Researcher: What surface does this minibinder cover on its target, glutaredoxin-1 from Eimeriidae?

The target sequence is: MELKSSRDVPQWAEELIRGHAITVFAKTPCPFCRIAIEALTSLNVSDMHVEEIDKSHYCDAIQDFLEEKTGARSVPRVFIAGKFFGGGDDTVAGVRSGAVQRLLGI

The starting binder is: MRVVRLSENVFYAVTEDDRSYVVFRMGGEWYAIPVRRPRSPEDVEELREIFRDRFGDEFVDRLLRALRQ

Predicted complex (target, then binder):
């Protein structure tokens, strides 16, 4: 789905979240995003999508949606198997503990 | 090496070759991010956007002071 209006953000974001085993909402300059993404990449999951929201005209609307859905605007926002998993800390800890792998059946 | 504690689990470190880092713990692991002295108000705002949400404004103020040295 292509974003053509801020009104489309909820549906667009929900489709990304449902459409991938891992969806990460991130910003390009964010080092915490990079750390979380690297941890997730180490799992070798082929169905992982990283959305760099700072490259979108609708960045603020996306962050508003993420705040409503997850409780925070901050990045990264990480979704596993269609459900919110956490931010950067939760993600790194979840990969280390095996929690992310269990949710993915790997 | 010079090390300044910025908060409970976050440090500012300068190596002997004058490279600066924010050193922190995330998800039970230690990381170091290279940082530079800001050269414009835009650079200062970028540092705030990077660090404020995770570490707070007081941390960023301490980081900015450390970077001036």
């Amino acid at each position: 789905m292509e974003l053509k209006s801020s009104r489309d953000v909820p549906q667009w974001a929900e489709e990304l979240i449902r459409g991938h085993a891992i969806t990460v909402f991130a910003k390009t300059p964010c080092p915490f995003c990079r750390i979380a993404i690297e941890a997730l990449t180490s799992l070798n999951v082929s169905d992982m999508h990283v959305e760099e929201i700072d490259k979108s005209h609708y960045c603020d609307a996306i962050q508003d949606f993420l705040e409503e859905k997850t409780g925070a605007r901050s990045v990264p926002r990480v979704f596993i198997a269609g459900k919110f998993f956490g931010g950067g800390d939760d993600t790194v800890a979840g990969v280390r503990s095996g929690a992310v792998q269990r949710l993915l059946g790997i | 090496m010079r090390v300044v504690r910025l908060s409970e689990n976050v440090f500012y470190a300068v190596t002997e070759d004058d490279r600066s880092y924010v050193v922190f713990r995330m998800g039970g692991e230690w990381y170091a991010i290279p940082v530079r002295r800001p050269r414009s108000p835009e650079d200062v705002e970028e540092l705030r956007e990077i660090f404020r949400d995770r570490f707070g404004d007081e941390f960023v103020d301490r980081l900015l002071r450390a970077l001036r040295q």

Modeller: It covers a hydrophobic helical patch formed by target P31, F32 and I35, bordered by D89, V92 and R96 and by a loop carrying S74. Binder F24, M26, Y31, I33, I50, F51 and F55 rest on the patch, while binder E29 and R54 form salt bridges with target R96 and D89, respectively. All structures and binding outcomes here are computer predictions, not measurements.

Researcher: What does E29L+I33V do?

Modeller: Computed binding goes up, and this candidate becomes the baseline. Binder L29 gives up the salt bridge but still lies against target R96, while the shorter V33 keeps target P31 and loses F32. Leucine may suit the hydrocarbon stem of arginine, though neither swap can be credited separately.

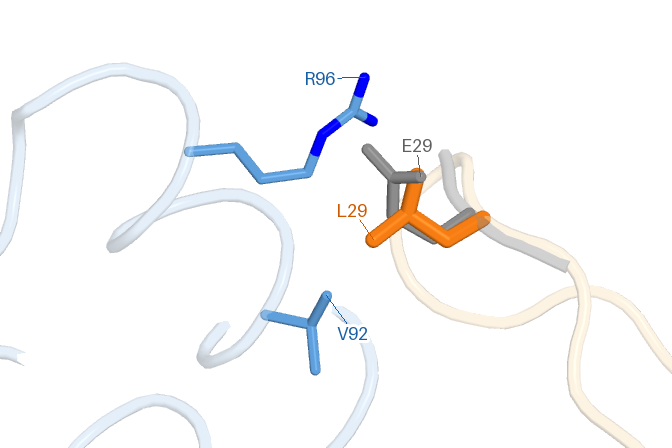
E29L beside target V92 and R96, with the old side chain gray, the new one orange and target residues blue. In every panel, a dashed line is a polar contact in that particular model; the text counts only contacts that most of the models share.

Researcher: And R54Y on that baseline?

Modeller: Predicted affinity falls sharply, so R54 stays. Tyrosine still meets target F32 but cannot form the salt bridge to D89, and binder M26 also loses D89. The missing charge pair is a plausible cause in this setting.

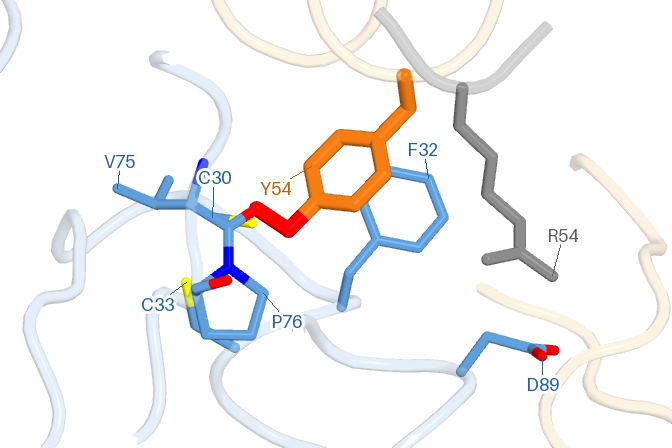
R54Y with target F32, V75, P76 and D89.

Researcher: How does F24Y+R54N fare?

Modeller: It is computed to be strongly unfavorable. On the binder's third strand, Y24 retains target F32 and I35. Loop residue N54 trades the D89 salt bridge for a hydrogen bond to the target V75 backbone, and binder D53 gains polar links to target K27 and Q63. These apparently fail to offset the lost bridge, the added hydroxyl at a hydrophobic patch, or both.

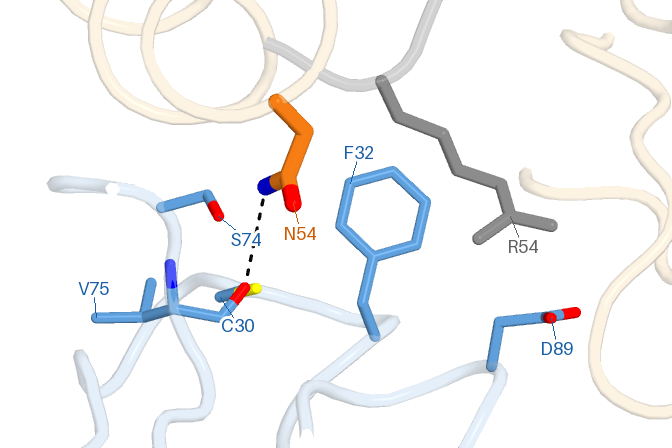
R54N with target F32, S74, V75 and D89.

Researcher: What about F24H+E46D?

Modeller: Computed binding drops steeply. Binder H24 keeps target F32 but loses I35. In the binder helix, D46 loses a glancing contact with target P29, while E49 gains a salt bridge to target K27. A smaller, more polar ring probably covers the patch less well, although its effect is not isolated.

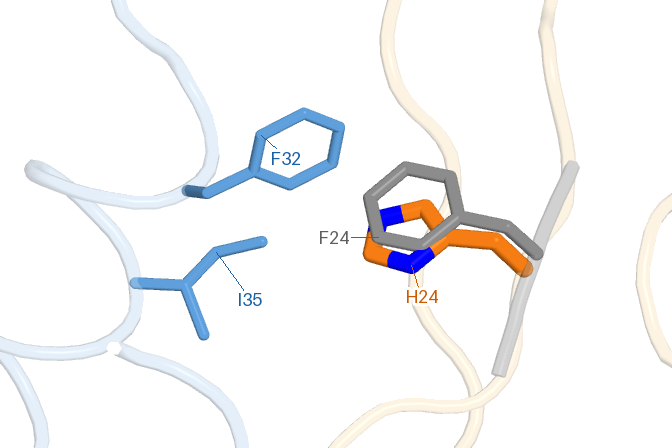
F24H beside target F32 and I35.

Researcher: What happens with M26V+Y31F?

Modeller: The pair is expected to reduce affinity greatly. In the baseline, binder M26 stretches across target F32, I35, G88, D89 and V92, and Y31 on the adjacent strand touches I35. Valine may be too short for that span, but the candidate cannot be placed reliably, so its contacts are unknown.

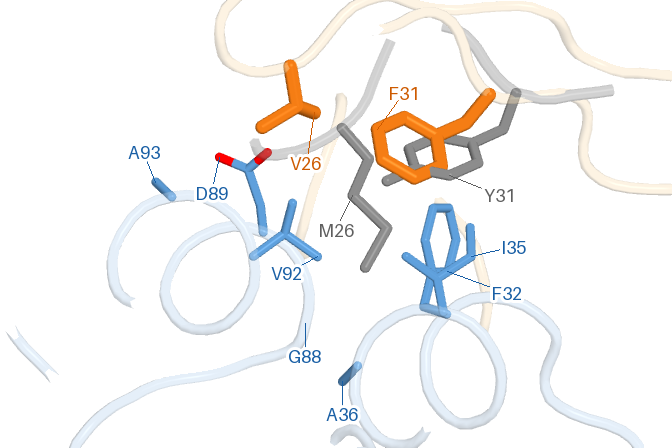
M26V+Y31F with target F32, I35, G88, D89 and V92.

Researcher: And G27A+R54V?

Modeller: Predicted affinity is far lower. In its binder loop, A27 adds contact with target V92 and A93 and keeps the backbone hydrogen bond to R96, but loses the one to D89. Binder V54 also loses D89, and M26 loses target F32. The new packing may be poor compensation for releasing that aspartate.

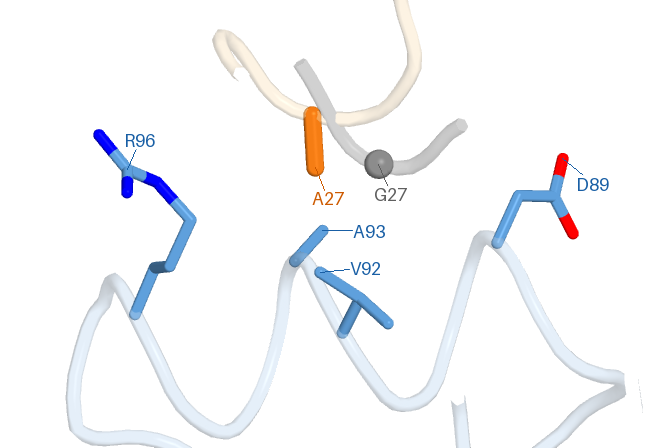
G27A near target D89, V92, A93 and R96.

Researcher: What does F24M+G27W+E46Y+D53Q give?

Modeller: Computed binding goes down a long way, with no dependable bound arrangement. Previously, binder F24 covered target F32 and I35, G27 hydrogen-bonded to D89 and R96, E46 grazed P29, and D53 touched S74. Tryptophan might crowd the closely approaching glycine loop, but any of the swaps could contribute.

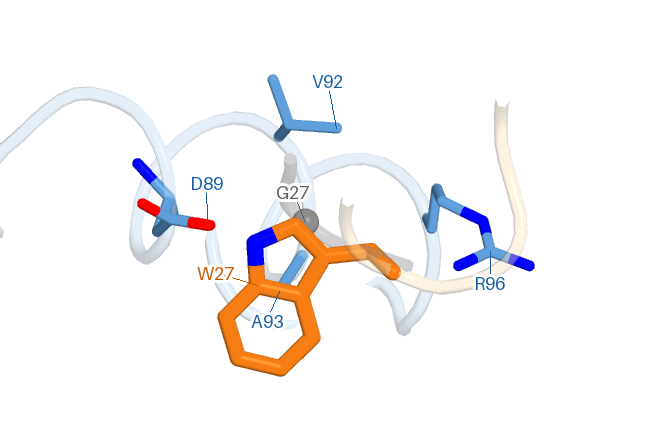
G27W laid onto the earlier design's pose, with target D89, V92, A93 and R96.

Researcher: How about L29V?

Modeller: Predicted affinity is essentially unchanged, and the baseline keeps L29. Valine on the binder's fourth strand leans on target R96 as leucine does, suggesting that either aliphatic side chain serves here.

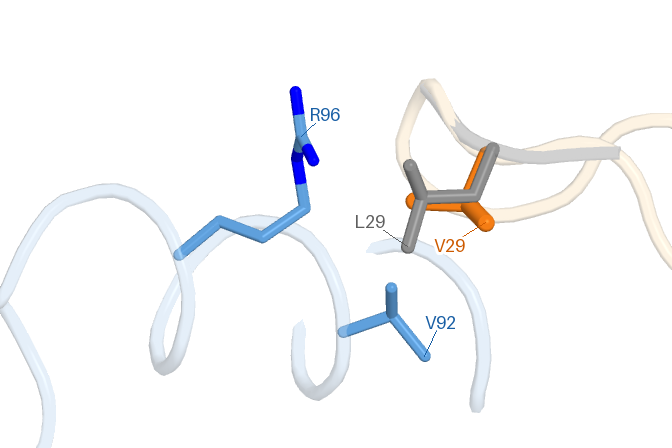
L29V beside target V92 and R96.

Researcher: What comes of V33I+E49M+I50M+R54Y?

Modeller: Predicted affinity rises, and all four swaps enter the baseline. Binder I33 regains target F32. In the helix, M49 reaches target P29, while M50 only brushes P29 through F32, where isoleucine sat against P29 and P31. Binder Y54 replaces the salt bridge with a hydrogen bond to the target D89 backbone and contacts F32 and P76. Binder D53 gains a salt bridge to target K27 and a hydrogen bond to Q63, though M26 loses D89. Since R54Y alone is computed to be very unfavorable, its value seems to depend on its neighbors.

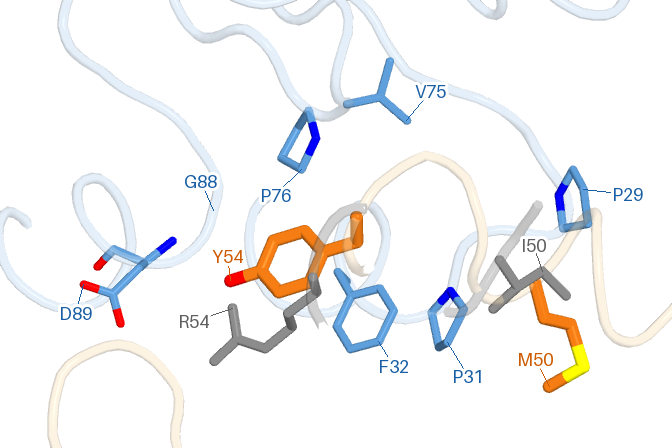
R54Y+I50M with target P29, P31, F32, P76 and D89.

Researcher: And M50E+D53N?

Modeller: That is computed to be highly unfavorable, and no trustworthy placement emerges. Baseline D53 engages target K27 and Q63 and shares a backbone hydrogen bond with V75. Asparagine removes the charge that pairs with lysine, while glutamate at binder position 50 would bring a charge near the target's prolines. Either could account for the loss.

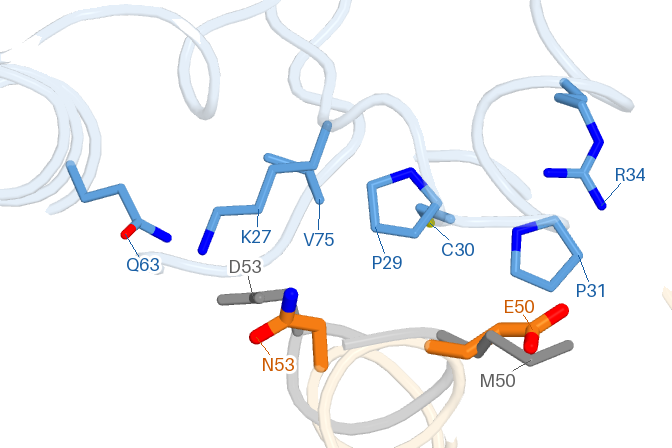
M50E+D53N with target K27, P29, P31, Q63 and V75.

Researcher: What is the effect of Y31N?

Modeller: This swap alone is expected to reduce affinity markedly. Binder N31 still touches target I35, but elsewhere D53 loses its backbone bond to target V75. The contacts explain this only partly; a small polar amide presumably shields isoleucine less well than an aromatic ring.

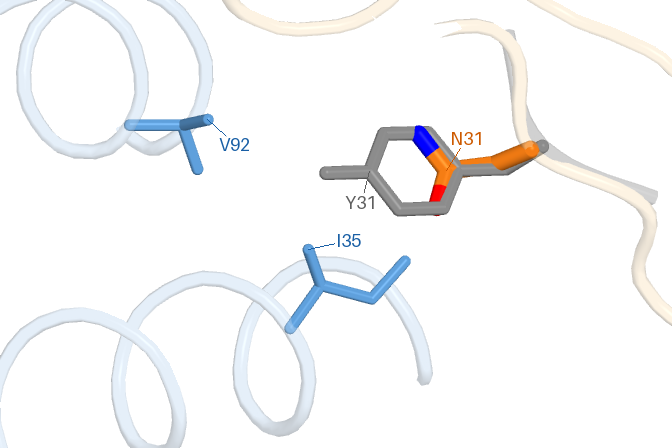
Y31N beside target I35 and V92.

Researcher: How does F24K+M26I+Y31F+Y54D compare?

Modeller: Computed binding falls far below the baseline. Binder K24 gains a salt bridge to target D89, but both K24 and I26 lose I35, which F31 keeps while adding V92. Binder D54 merely skims target F32, S74 and V75, and the backbone bonds from binder G27 to D89 and D53 to V75 disappear. A new charge pair seemingly cannot replace that much packing and hydrogen bonding.

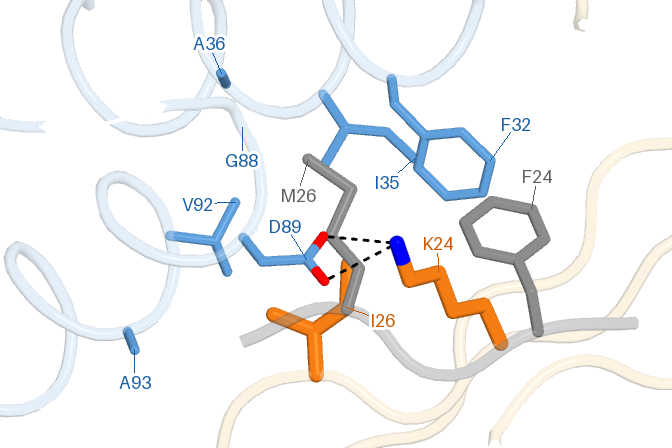
F24K+M26I with target F32, I35, D89 and V92.

Researcher: What about M50I+R52G?

Modeller: Predicted affinity falls heavily. Binder I50 settles against target P31, and position 52 has no lasting target contact before or after. Yet neighboring D53 loses its packing against target K27 and V75, along with the V75 backbone bond. Glycine may loosen this loop, though the two swaps are not separated.

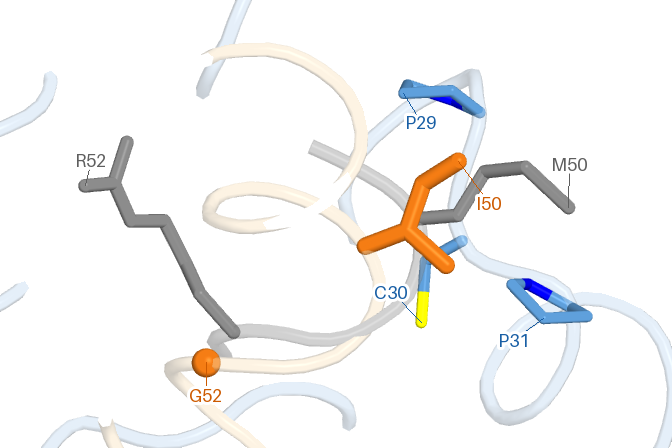
M50I+R52G with target P29, C30 and P31.

Researcher: And M26I+G28N?

Modeller: Computed binding goes down sharply, leaving the bound geometry uncertain. Baseline M26 spans target F32, I35, G88 and V92, while G28 lightly touches R96. Every candidate with a branched residue at binder position 26 fares poorly, hinting that methionine's flexible reach matters, but each carries other swaps too.

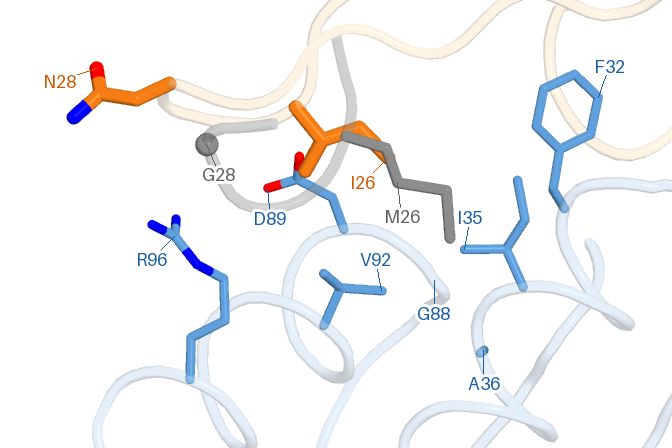
M26I+G28N laid onto the earlier design's pose, with target F32, I35, V92 and R96.

Researcher: What does F55L do?

Modeller: It is expected to enhance affinity, and it joins the baseline. In the binder loop, leucine keeps the contact with target F32. Binder M26 gains target A36, while I33 loses F32. The smaller hydrophobic side chain may let the surfaces settle together differently, though these contacts do not establish the reason.

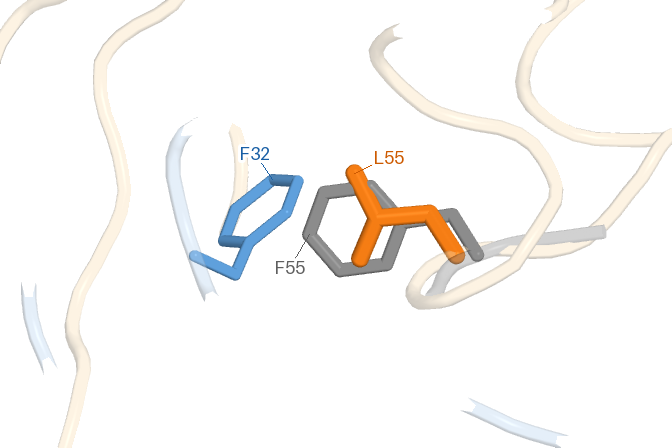
F55L beside target F32.

Researcher: How does M50L+D53L+Y54F+L55G fare?

Modeller: It is computed to be very unfavorable, and its position on the target is unresolved. Besides altering the lightly touching M50, it removes the binder D53 carboxylate that pairs with target K27, the Y54 hydroxyl that probably bonds to the D89 backbone, and the L55 side chain against F32. Together these changes plausibly unseat the loop.

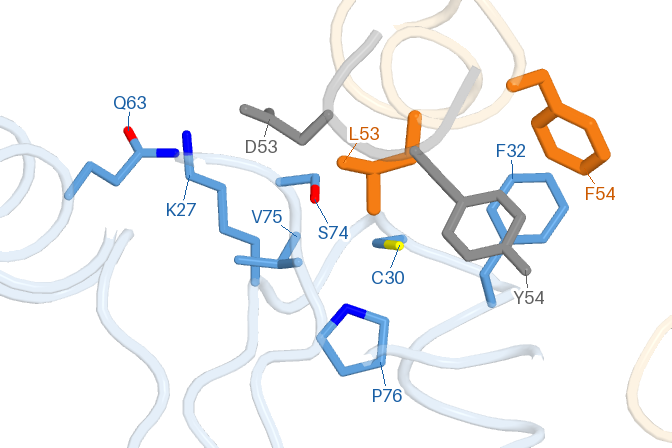
D53L+Y54F with target K27, F32, Q63, V75 and P76.

Researcher: Which design is best overall?

Modeller: The baseline that includes F55L, whose predicted binding is far stronger than at the start and whose interface is modelled with confidence. It carries E29L+E49M+I50M+R54Y+F55L, with position 33 back at isoleucine.

Its sequence is: MRVVRLSENVFYAVTEDDRSYVVFRMGGLWYAIPVRRPRSPEDVEELRMMFRDYLGDEFVDRLLRALRQ

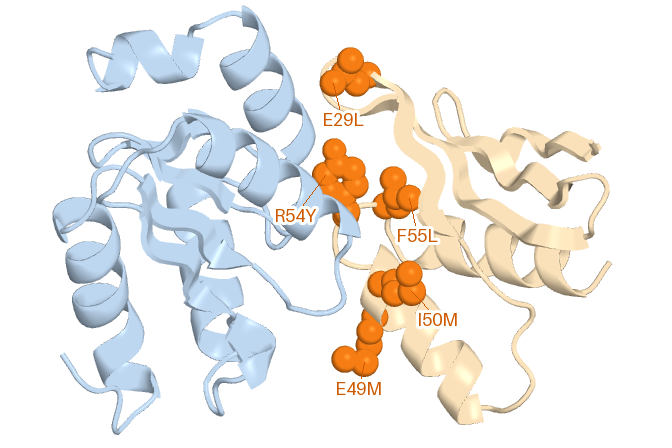
The whole final complex, with the target pale blue, the binder pale orange and side chains that differ from the start as orange spheres.

Researcher: What does this target want from a binder?

Modeller: The predictions favor broad hydrophobic cover of target F32 and I35: aromatic rings at binder positions 24, 31 and 51, a long, flexible methionine at 26, and leucine over phenylalanine at 55. Binder I33 and M49 extend that cover to target P31 and P29, and either leucine or valine at binder 29 suits target R96.

Around the patch, they favor precise polar contacts. Binder G27 offers its backbone to target D89 and R96, G28 also bonds to R96, and D53 engages target K27, Q63 and V75. Binder position 54 does best when it reaches D89, through arginine or, with the accompanying swaps at 33, 49 and 50, tyrosine.

They disfavor asparagine at binder 31, along with candidates that make 24 polar, shorten 26, enlarge the loop glycines or remove the charge at 53. Most of those warnings rest on combined swaps, so each side chain is best judged together with its neighbors.